A nanobody against a NodB homology domain protein

The target is a NodB homology domain-containing protein from an unclassified Candidatus Omnitrophota bacterium, possibly just one domain of it: MLLKKILQFCLGNRLIYRMNCNEKVVALTFDDGPNAQYTEKILDVLNVNEVKATFFLVGDQVEKNKVIAQRIVGQGHCIGSHTVDHRGFGLLSLSEKQIQIEKGIKVLKDSLGVSTRLFRPPQGCLSIGHILYCLKKGITTAMWSLDSMDYKLKDSNWIISRIKDQTIKNGDIILFHDDNKATLDALAVIIPYLQDKGFGFRTIEEMM

Our starting binder is a nanobody, numbered sequentially along its chain: EVQLVESGGGLVQAGGSLRLSCVASGIISSKDVLAWYRQPPGNERDWVATISSRTTNYADSVKGRFTVSRDNAKNTLYLQMNSLEPEDTATYYCWDVDNDIWGQGTLVTVSS

Backbone model:
């Protein structure tokens, strides 16, 4: 979209869809966690394959699953905020959006001791107002360049085929959700597949 | 075009063992990622195991009971299934993930 390209050009490192990187690396990112049922199993797959990823955590889920959230950080993964309660972000007023961003970041600091500068809006809902607010606060809005569609494609083989059918580029940011079995199963295939194609894995922080 | 053919399915009593084979009609690269999937009667295809040049991975439901292996010289993928349970009843498929080639499947029936 032309508007998307103009915003990214003007905002540089404060609105990112892809990392500007010459290395053959990608960033795996997970929205909506921590999830009591699947996040730790996903961490096990990441650990077996010796990769680090980025998790955009919902503040209320962090409070409910603090031990799991601590494990994410303790294993060296990057975290960002995905608001405090994951309400329909596009339906919020600007002041409500600002509160969700600030409270989400505060929960991560209070619960995990991490002062993140990364935010991903629920449902990918961008607005000029929230972007300018994030810019003023030194917060990077991290989107994605490659959508696994795991929220729609509930079968792991179709998620894998979706990823394979796209031309993977250096610095791609791949969107997943750590709240379902299909994603868990797909990672156990996709990570080895990308490694055999010569891709490394970096957190968003490492690629900034 | 390479074809994948599964064999080794059949009827087995609970607690028994089976070894599935998946033979390719041509050469499969040692760097291809190979996987086993299964489709229980009336259900969706479900992931079982993955083998790559670096790692093996297993679904929680089969971990400790199933072992995936490959013999690159024979272009063959194996699935050793031990301690079989009625819930393991399914048609088992092999998949060459890199080339997006599926076998036709082999039926495993585990009776109680």

The site is mostly helical. Target residues A188, V189, P192 and Y193 form a largely nonpolar patch, with N49, K164, D196 and K197 among the polar groups around it. The nanobody meets it with both CDR loops and framework. Every structure and effect here is a model's prediction, plausible but unverified by experiment. Each design is built on, and compared with, the best so far, which we call the parent.

Design 1. We compute K to Y at position 31, T to W at position 50 and D to L at position 98, and the outcome is strongly negative for predicted binding. In the parent, binder K31 grazes target D196, T50 rests on V189, and D98 lies against Y193 while pairing with K197. The variant has no reliable placement, and we cannot yet separate the added bulk from the lost charges.

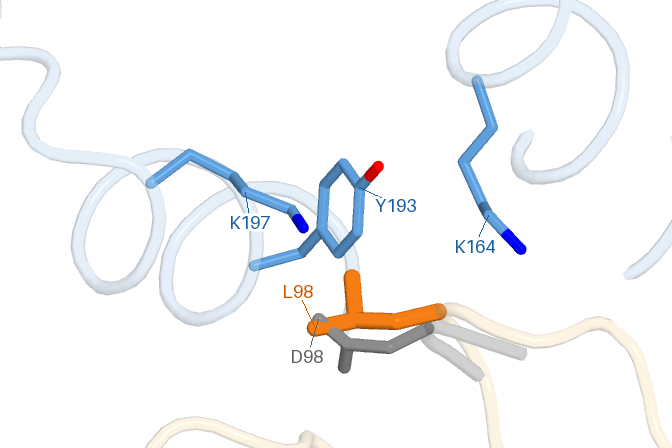
D to L at position 98, laid onto the parent's pose near target K164, Y193 and K197, with the old side chain gray, the new one orange and target residues blue. Here and below, any dashes link polar atoms that lie close in one sampled model; some don't hold up in repeat predictions, and the text doesn't count them.

Design 2. Predicted affinity after T to W at position 50 alone is greatly reduced. The model again cannot place the nanobody with confidence. This CDR2 threonine sits directly against target V189, and a tryptophan probably needs more room than is available. This mutation could by itself account for design 1.

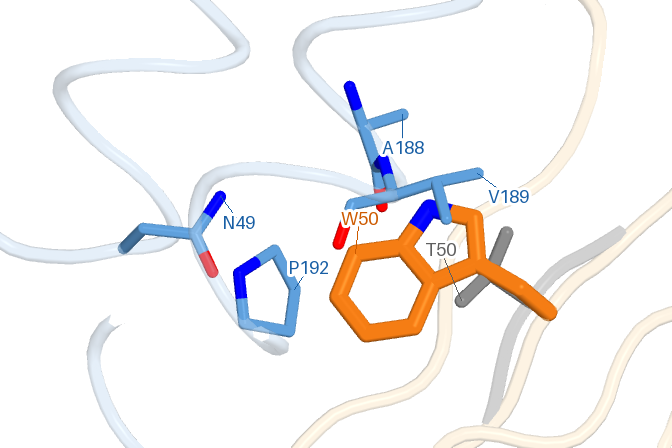
T to W at position 50, laid onto the parent's pose near target N49, A188, V189 and P192.

Design 3. Next we evaluate R to K at position 54 with D to L at position 98. This binder is predicted to bind far more weakly than the parent, and its position is uncertain. Binder R54 had leaned on target Q195. Lysine keeps its charge, whereas leucine at 98 cannot pair with target K197, so we suspect the leucine without having isolated it.

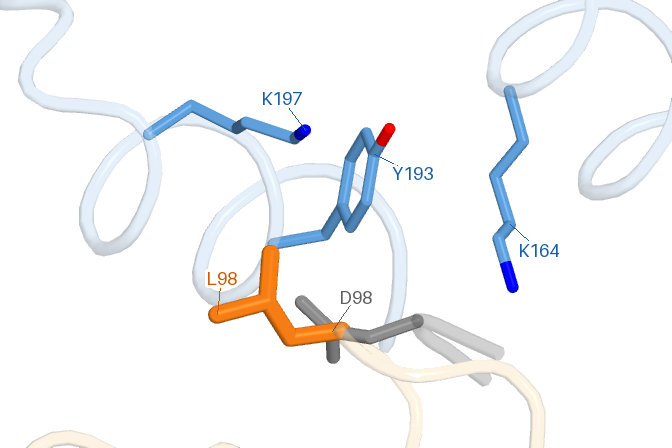
D to L at position 98, with target K164, Y193 and K197.

Design 4. Introducing S to K at position 52, W to F at position 95 and D to T at position 100 is expected to lower binding sharply. No dependable pose emerges. In the parent, binder S52 skims target P192 and D196, W95 covers N157 and I160, and D100 brushes K164. A long lysine might crowd the interface, or the smaller aromatic ring might cover too little.

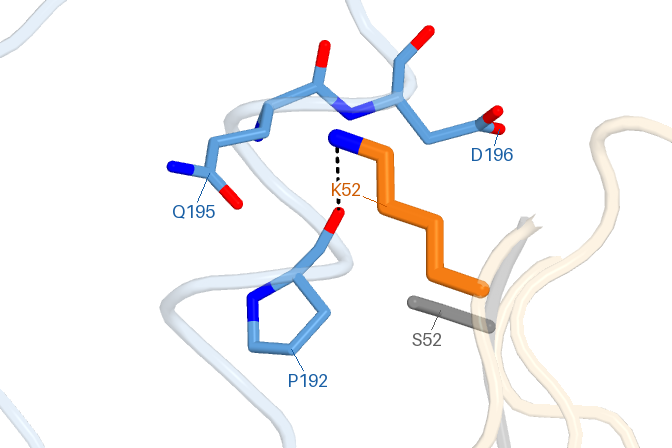
S to K at position 52, with target P192, Q195 and D196.

Design 5. For V to L at position 33, the computed outcome is strongly negative for binding. This CDR1 valine nestles against target P192 and Y193, and with leucine there is no convincing complex. Both residues are hydrophobic, so the likely issue is shape: leucine is longer and branches farther from the backbone.

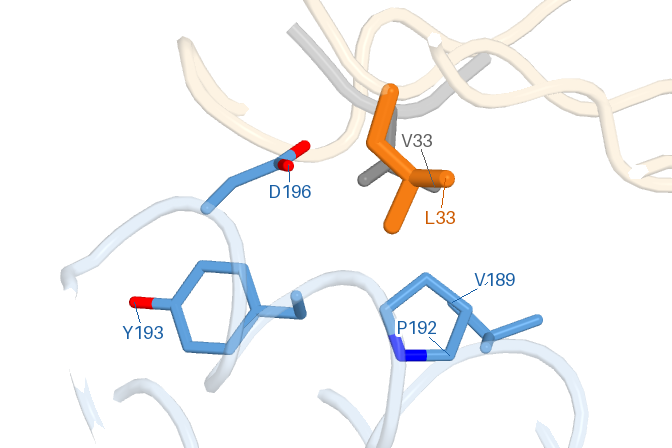
V to L at position 33, with target V189, P192, Y193 and D196.

Design 6. After K to R at position 31, V to I at position 33 and D to A at position 98, modelled affinity is much reduced, and the pose is unresolved. Arginine preserves the charge near target D196. Isoleucine enlarges the side chain facing P192 and Y193, and alanine gives up the salt bridge to K197. Either of those could matter.

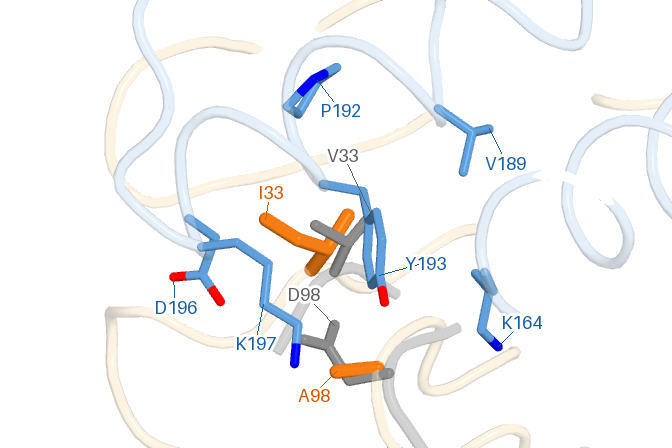
V to I at position 33 and D to A at position 98, with target K164, V189, P192, Y193, D196 and K197.

Design 7. We evaluate R to Q at position 54, D to I at position 98 and D to Y at position 100. The model has this binder binding far more weakly, with no trustworthy placement. The old residues touched target Q195, Y193, K197 and, lightly, K164. Replacing both CDR3 aspartates with bulky, uncharged groups may suit those target lysines poorly.

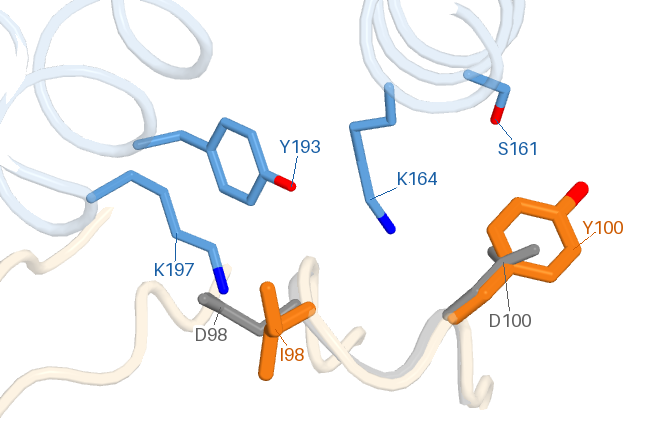
D to I at position 98 and D to Y at position 100, laid onto the parent's pose near target S161, K164, Y193 and K197.

Design 8. Introducing D to N at position 32 and D to L at position 98 is predicted to lower binding greatly. This time we can inspect the contacts. Binder L98 hardly reaches target Y193, the salt bridge to K197 is gone, and binder W102 comes away from N157. Position 32, previously without a steady contact, just grazes D196. Leucine apparently gains no hydrophobic packing in exchange for the lost charge.

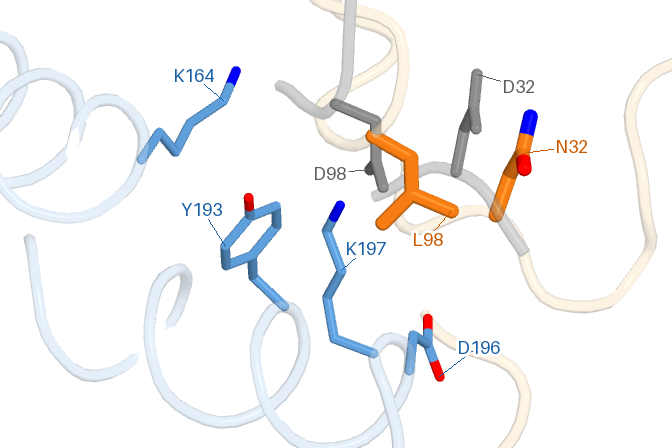
D to L at position 98 and D to N at position 32, with target K164, Y193, D196 and K197.

Design 9. With D to N at both positions 32 and 100, the computed outcome is about flat for binding, so we keep the parent. Binder residue 32 still has no steady partner, and residue 100 still brushes target K164. Since N32 is tolerated here, the leucine becomes the likelier cause of the loss in design 8.

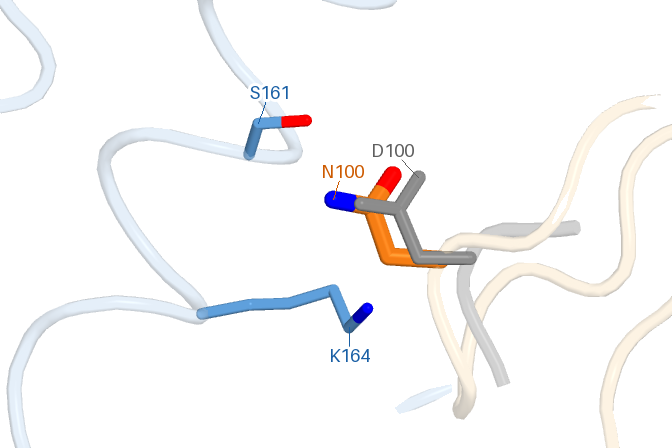
D to N at position 100, with target S161 and K164.

Design 10. Predicted affinity after V to Y at position 97 is greatly reduced, and the model finds no settled pose. This CDR3 valine touches target V189 with its side chain and hydrogen-bonds to K164 through its backbone. A large ring could push the loop away and disturb both.

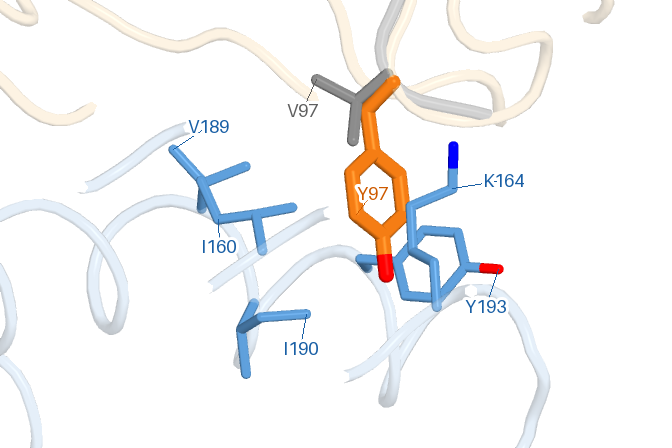
V to Y at position 97, laid onto the parent's pose near target I160, K164, V189, I190 and Y193.

Design 11. We evaluate K to N at position 31, and this binder is predicted to bind about as strongly as the parent, which stays. Either residue only skims target D196, suggesting that the lysine's charge contributes little. Binder V97 picks up a contact with Y193, to no evident benefit.

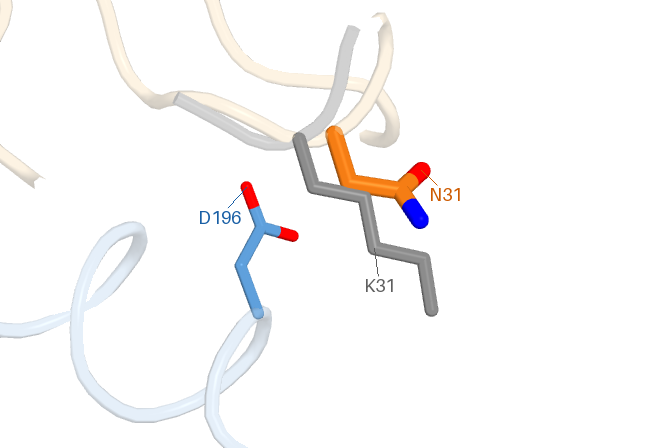
K to N at position 31, with target D196.

Design 12. Introducing V to G at position 97 is expected to lower binding sharply, again leaving the placement uncertain. Glycine retains the backbone that bonded to target K164, but has nothing to set against V189 and makes the loop more flexible. Together with design 10, this suggests that the position needs a compact side chain that fills the space.

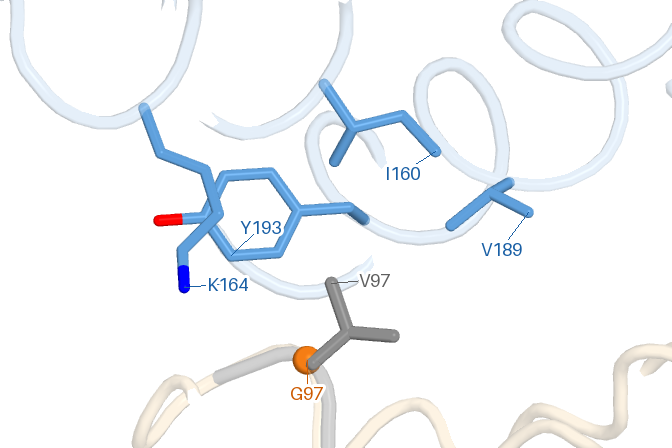
V to G at position 97, laid onto the parent's pose near target I160, K164, V189 and Y193.

Design 13. We compute D to Y at position 98 with D to L at position 100, and the outcome is strongly negative for predicted binding. There is no reliable complex to read. As in design 7, large uncharged residues replace the aspartates near target K197 and K164, plausibly a poor match for these charged surroundings.

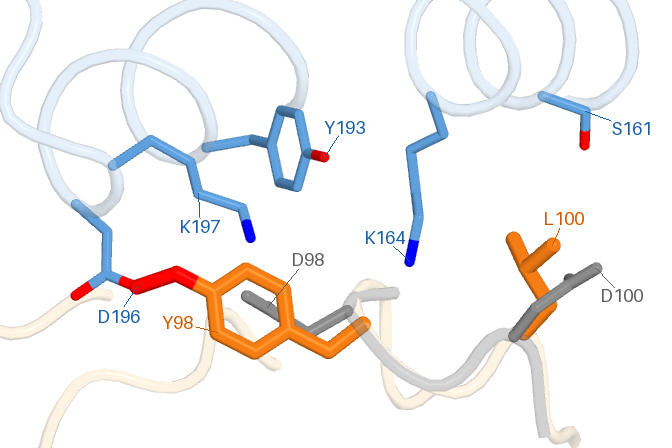
D to Y at position 98 and D to L at position 100, with target S161, K164, Y193, D196 and K197.

Design 14. Modelled affinity after N to Y at position 57 is improved, and this becomes the parent. The CDR2 asparagine touched only target A188. Tyrosine lies against N49, A188 and P192 and hydrogen-bonds to N49, while binder T55 loses its own bond to that residue. The longer reach, combining packing with a polar group, probably explains the gain.

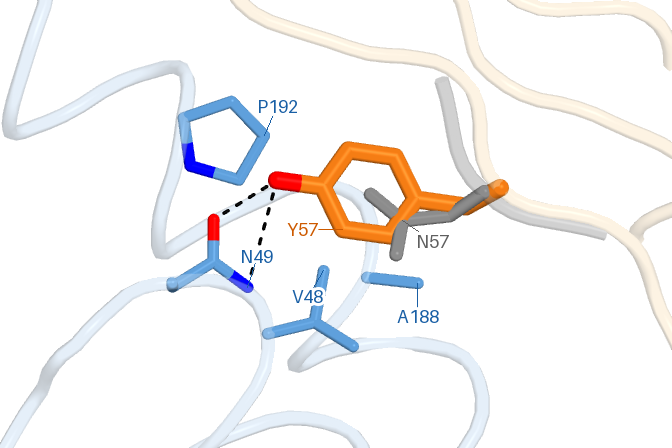
N to Y at position 57, with target V48, N49, A188 and P192.

Design 15. We evaluate Y to H at position 57 with D to S at position 98. This binder is predicted to bind more strongly than the parent, and replaces it. Histidine keeps target A188 and the bond to N49, trading P192 for V45 and V48. Binder T55 regains its bond to N49 and also touches V48, though binder D32 now sits near the like-charged D196. At 98, the parent's aspartate was only resting on Y193, and serine instead hydrogen-bonds to D196. The mutations share the credit, but the K197 salt bridge is evidently dispensable here.

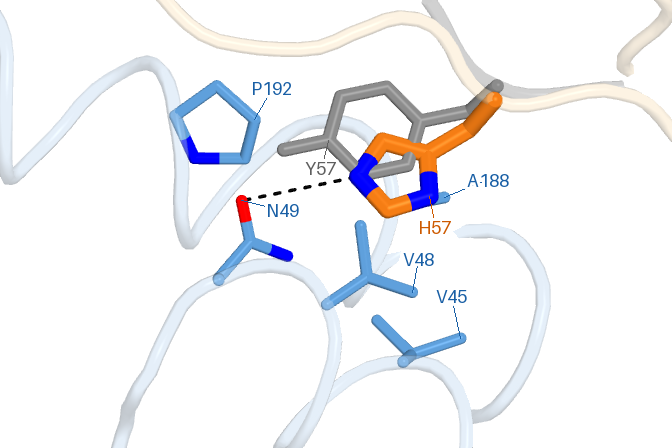
Y to H at position 57, with target V45, V48, N49, A188 and P192.

Design 16. Introducing H to Q at position 57, S to D at position 98 and D to N at position 100 is predicted to raise binding, and we carry all three forward. Glutamine lets go of target V45, keeps V48, A188 and the bond to N49, and adds a hydrogen bond to the backbone of A188. Binder D98 swaps serine's bond to D196 for packing on Y193 and the salt bridge to K197. N100 only brushes K164, where the parent's aspartate had formed a salt bridge. Binder D32 is relieved of its like-charge contact, and T55 loses its bond to N49. We cannot assign the net gain to any one mutation.

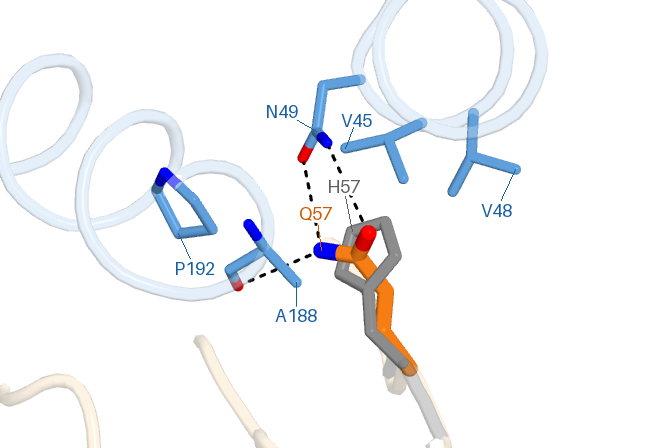
H to Q at position 57, with target V45, V48, N49, A188 and P192.

Design 17. For Q to N at position 57 with N to S at position 99, the computed outcome is negative for binding. Asparagine has the same amide on a shorter arm. It still touches target A188, but loses V48 and the hydrogen bonds to N49 and the A188 backbone. Binder residue 99 has no steady contact before or after, so the lost reach is the likelier explanation.

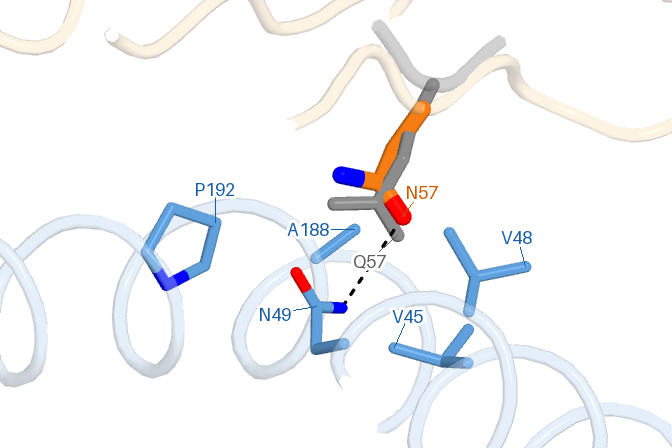
Q to N at position 57, with target V45, V48, N49, A188 and P192.

Design 18. Predicted affinity after D to G at position 32 and T to F at position 50 is greatly reduced, with no credible pose. In this parent, binder D32 grazes target D196, and T50 hydrogen-bonds to the backbone of A188. Phenylalanine lacks the hydroxyl and adds bulk, echoing design 2, although glycine may also loosen CDR1.

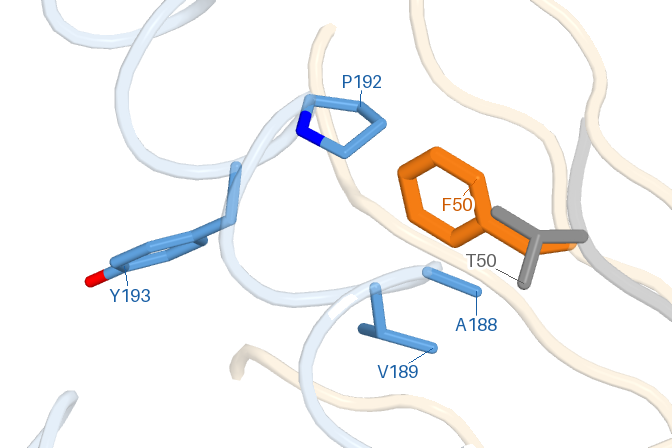
T to F at position 50, with target A188, V189, P192 and Y193.

The best overall is design 16, with a confidently modelled interface and far better predicted binding than the start. Its net mutations are just N to Q at position 57 and D to N at position 100: EVQLVESGGGLVQAGGSLRLSCVASGIISSKDVLAWYRQPPGNERDWVATISSRTTQYADSVKGRFTVSRDNAKNTLYLQMNSLEPEDTATYYCWDVDNNIWGQGTLVTVSS

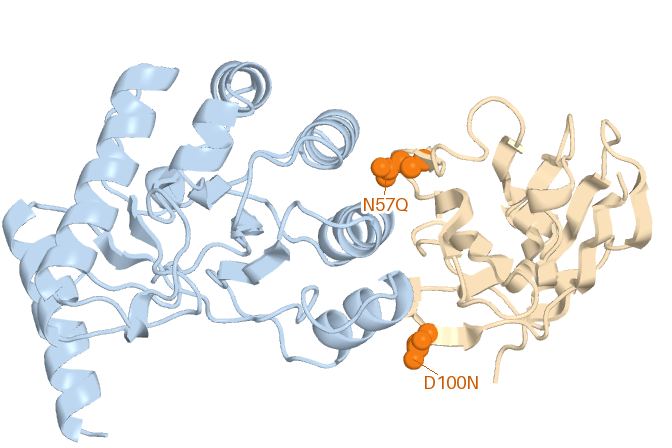
The final complex, with the target pale blue, the binder pale orange and side chains that differ from the start as orange spheres.

So what does this target want? The predictions favor compact binder residues over its nonpolar patch: valine at 33 against P192 and Y193, threonine at 50 beside A188, and valine at 97 against V189, with its backbone bonded to K164. Avoid enlarging these, or stripping 97 down to glycine.

At binder position 57 they favor a polar side chain long enough to bond to target N49 while packing on A188. Tyrosine, histidine and glutamine all manage this, and glutamine also reaches the A188 backbone. At 98 they favor a small polar residue, aspartate facing K197 or serine facing D196. Every design with a hydrophobic or aromatic residue there fares far worse, though always alongside other mutations. Positions 31, 32 and 100 accept asparagine.

Around these, the modelled interface relies on binder W47 over target D185, A188 and V189, on W95 over N157 and I160, and on Y37 and W102 near N157, with salt bridges from binder D46 to K181 and D60 to K41. None of these is mutated in isolation, so keeping them is the cautious choice.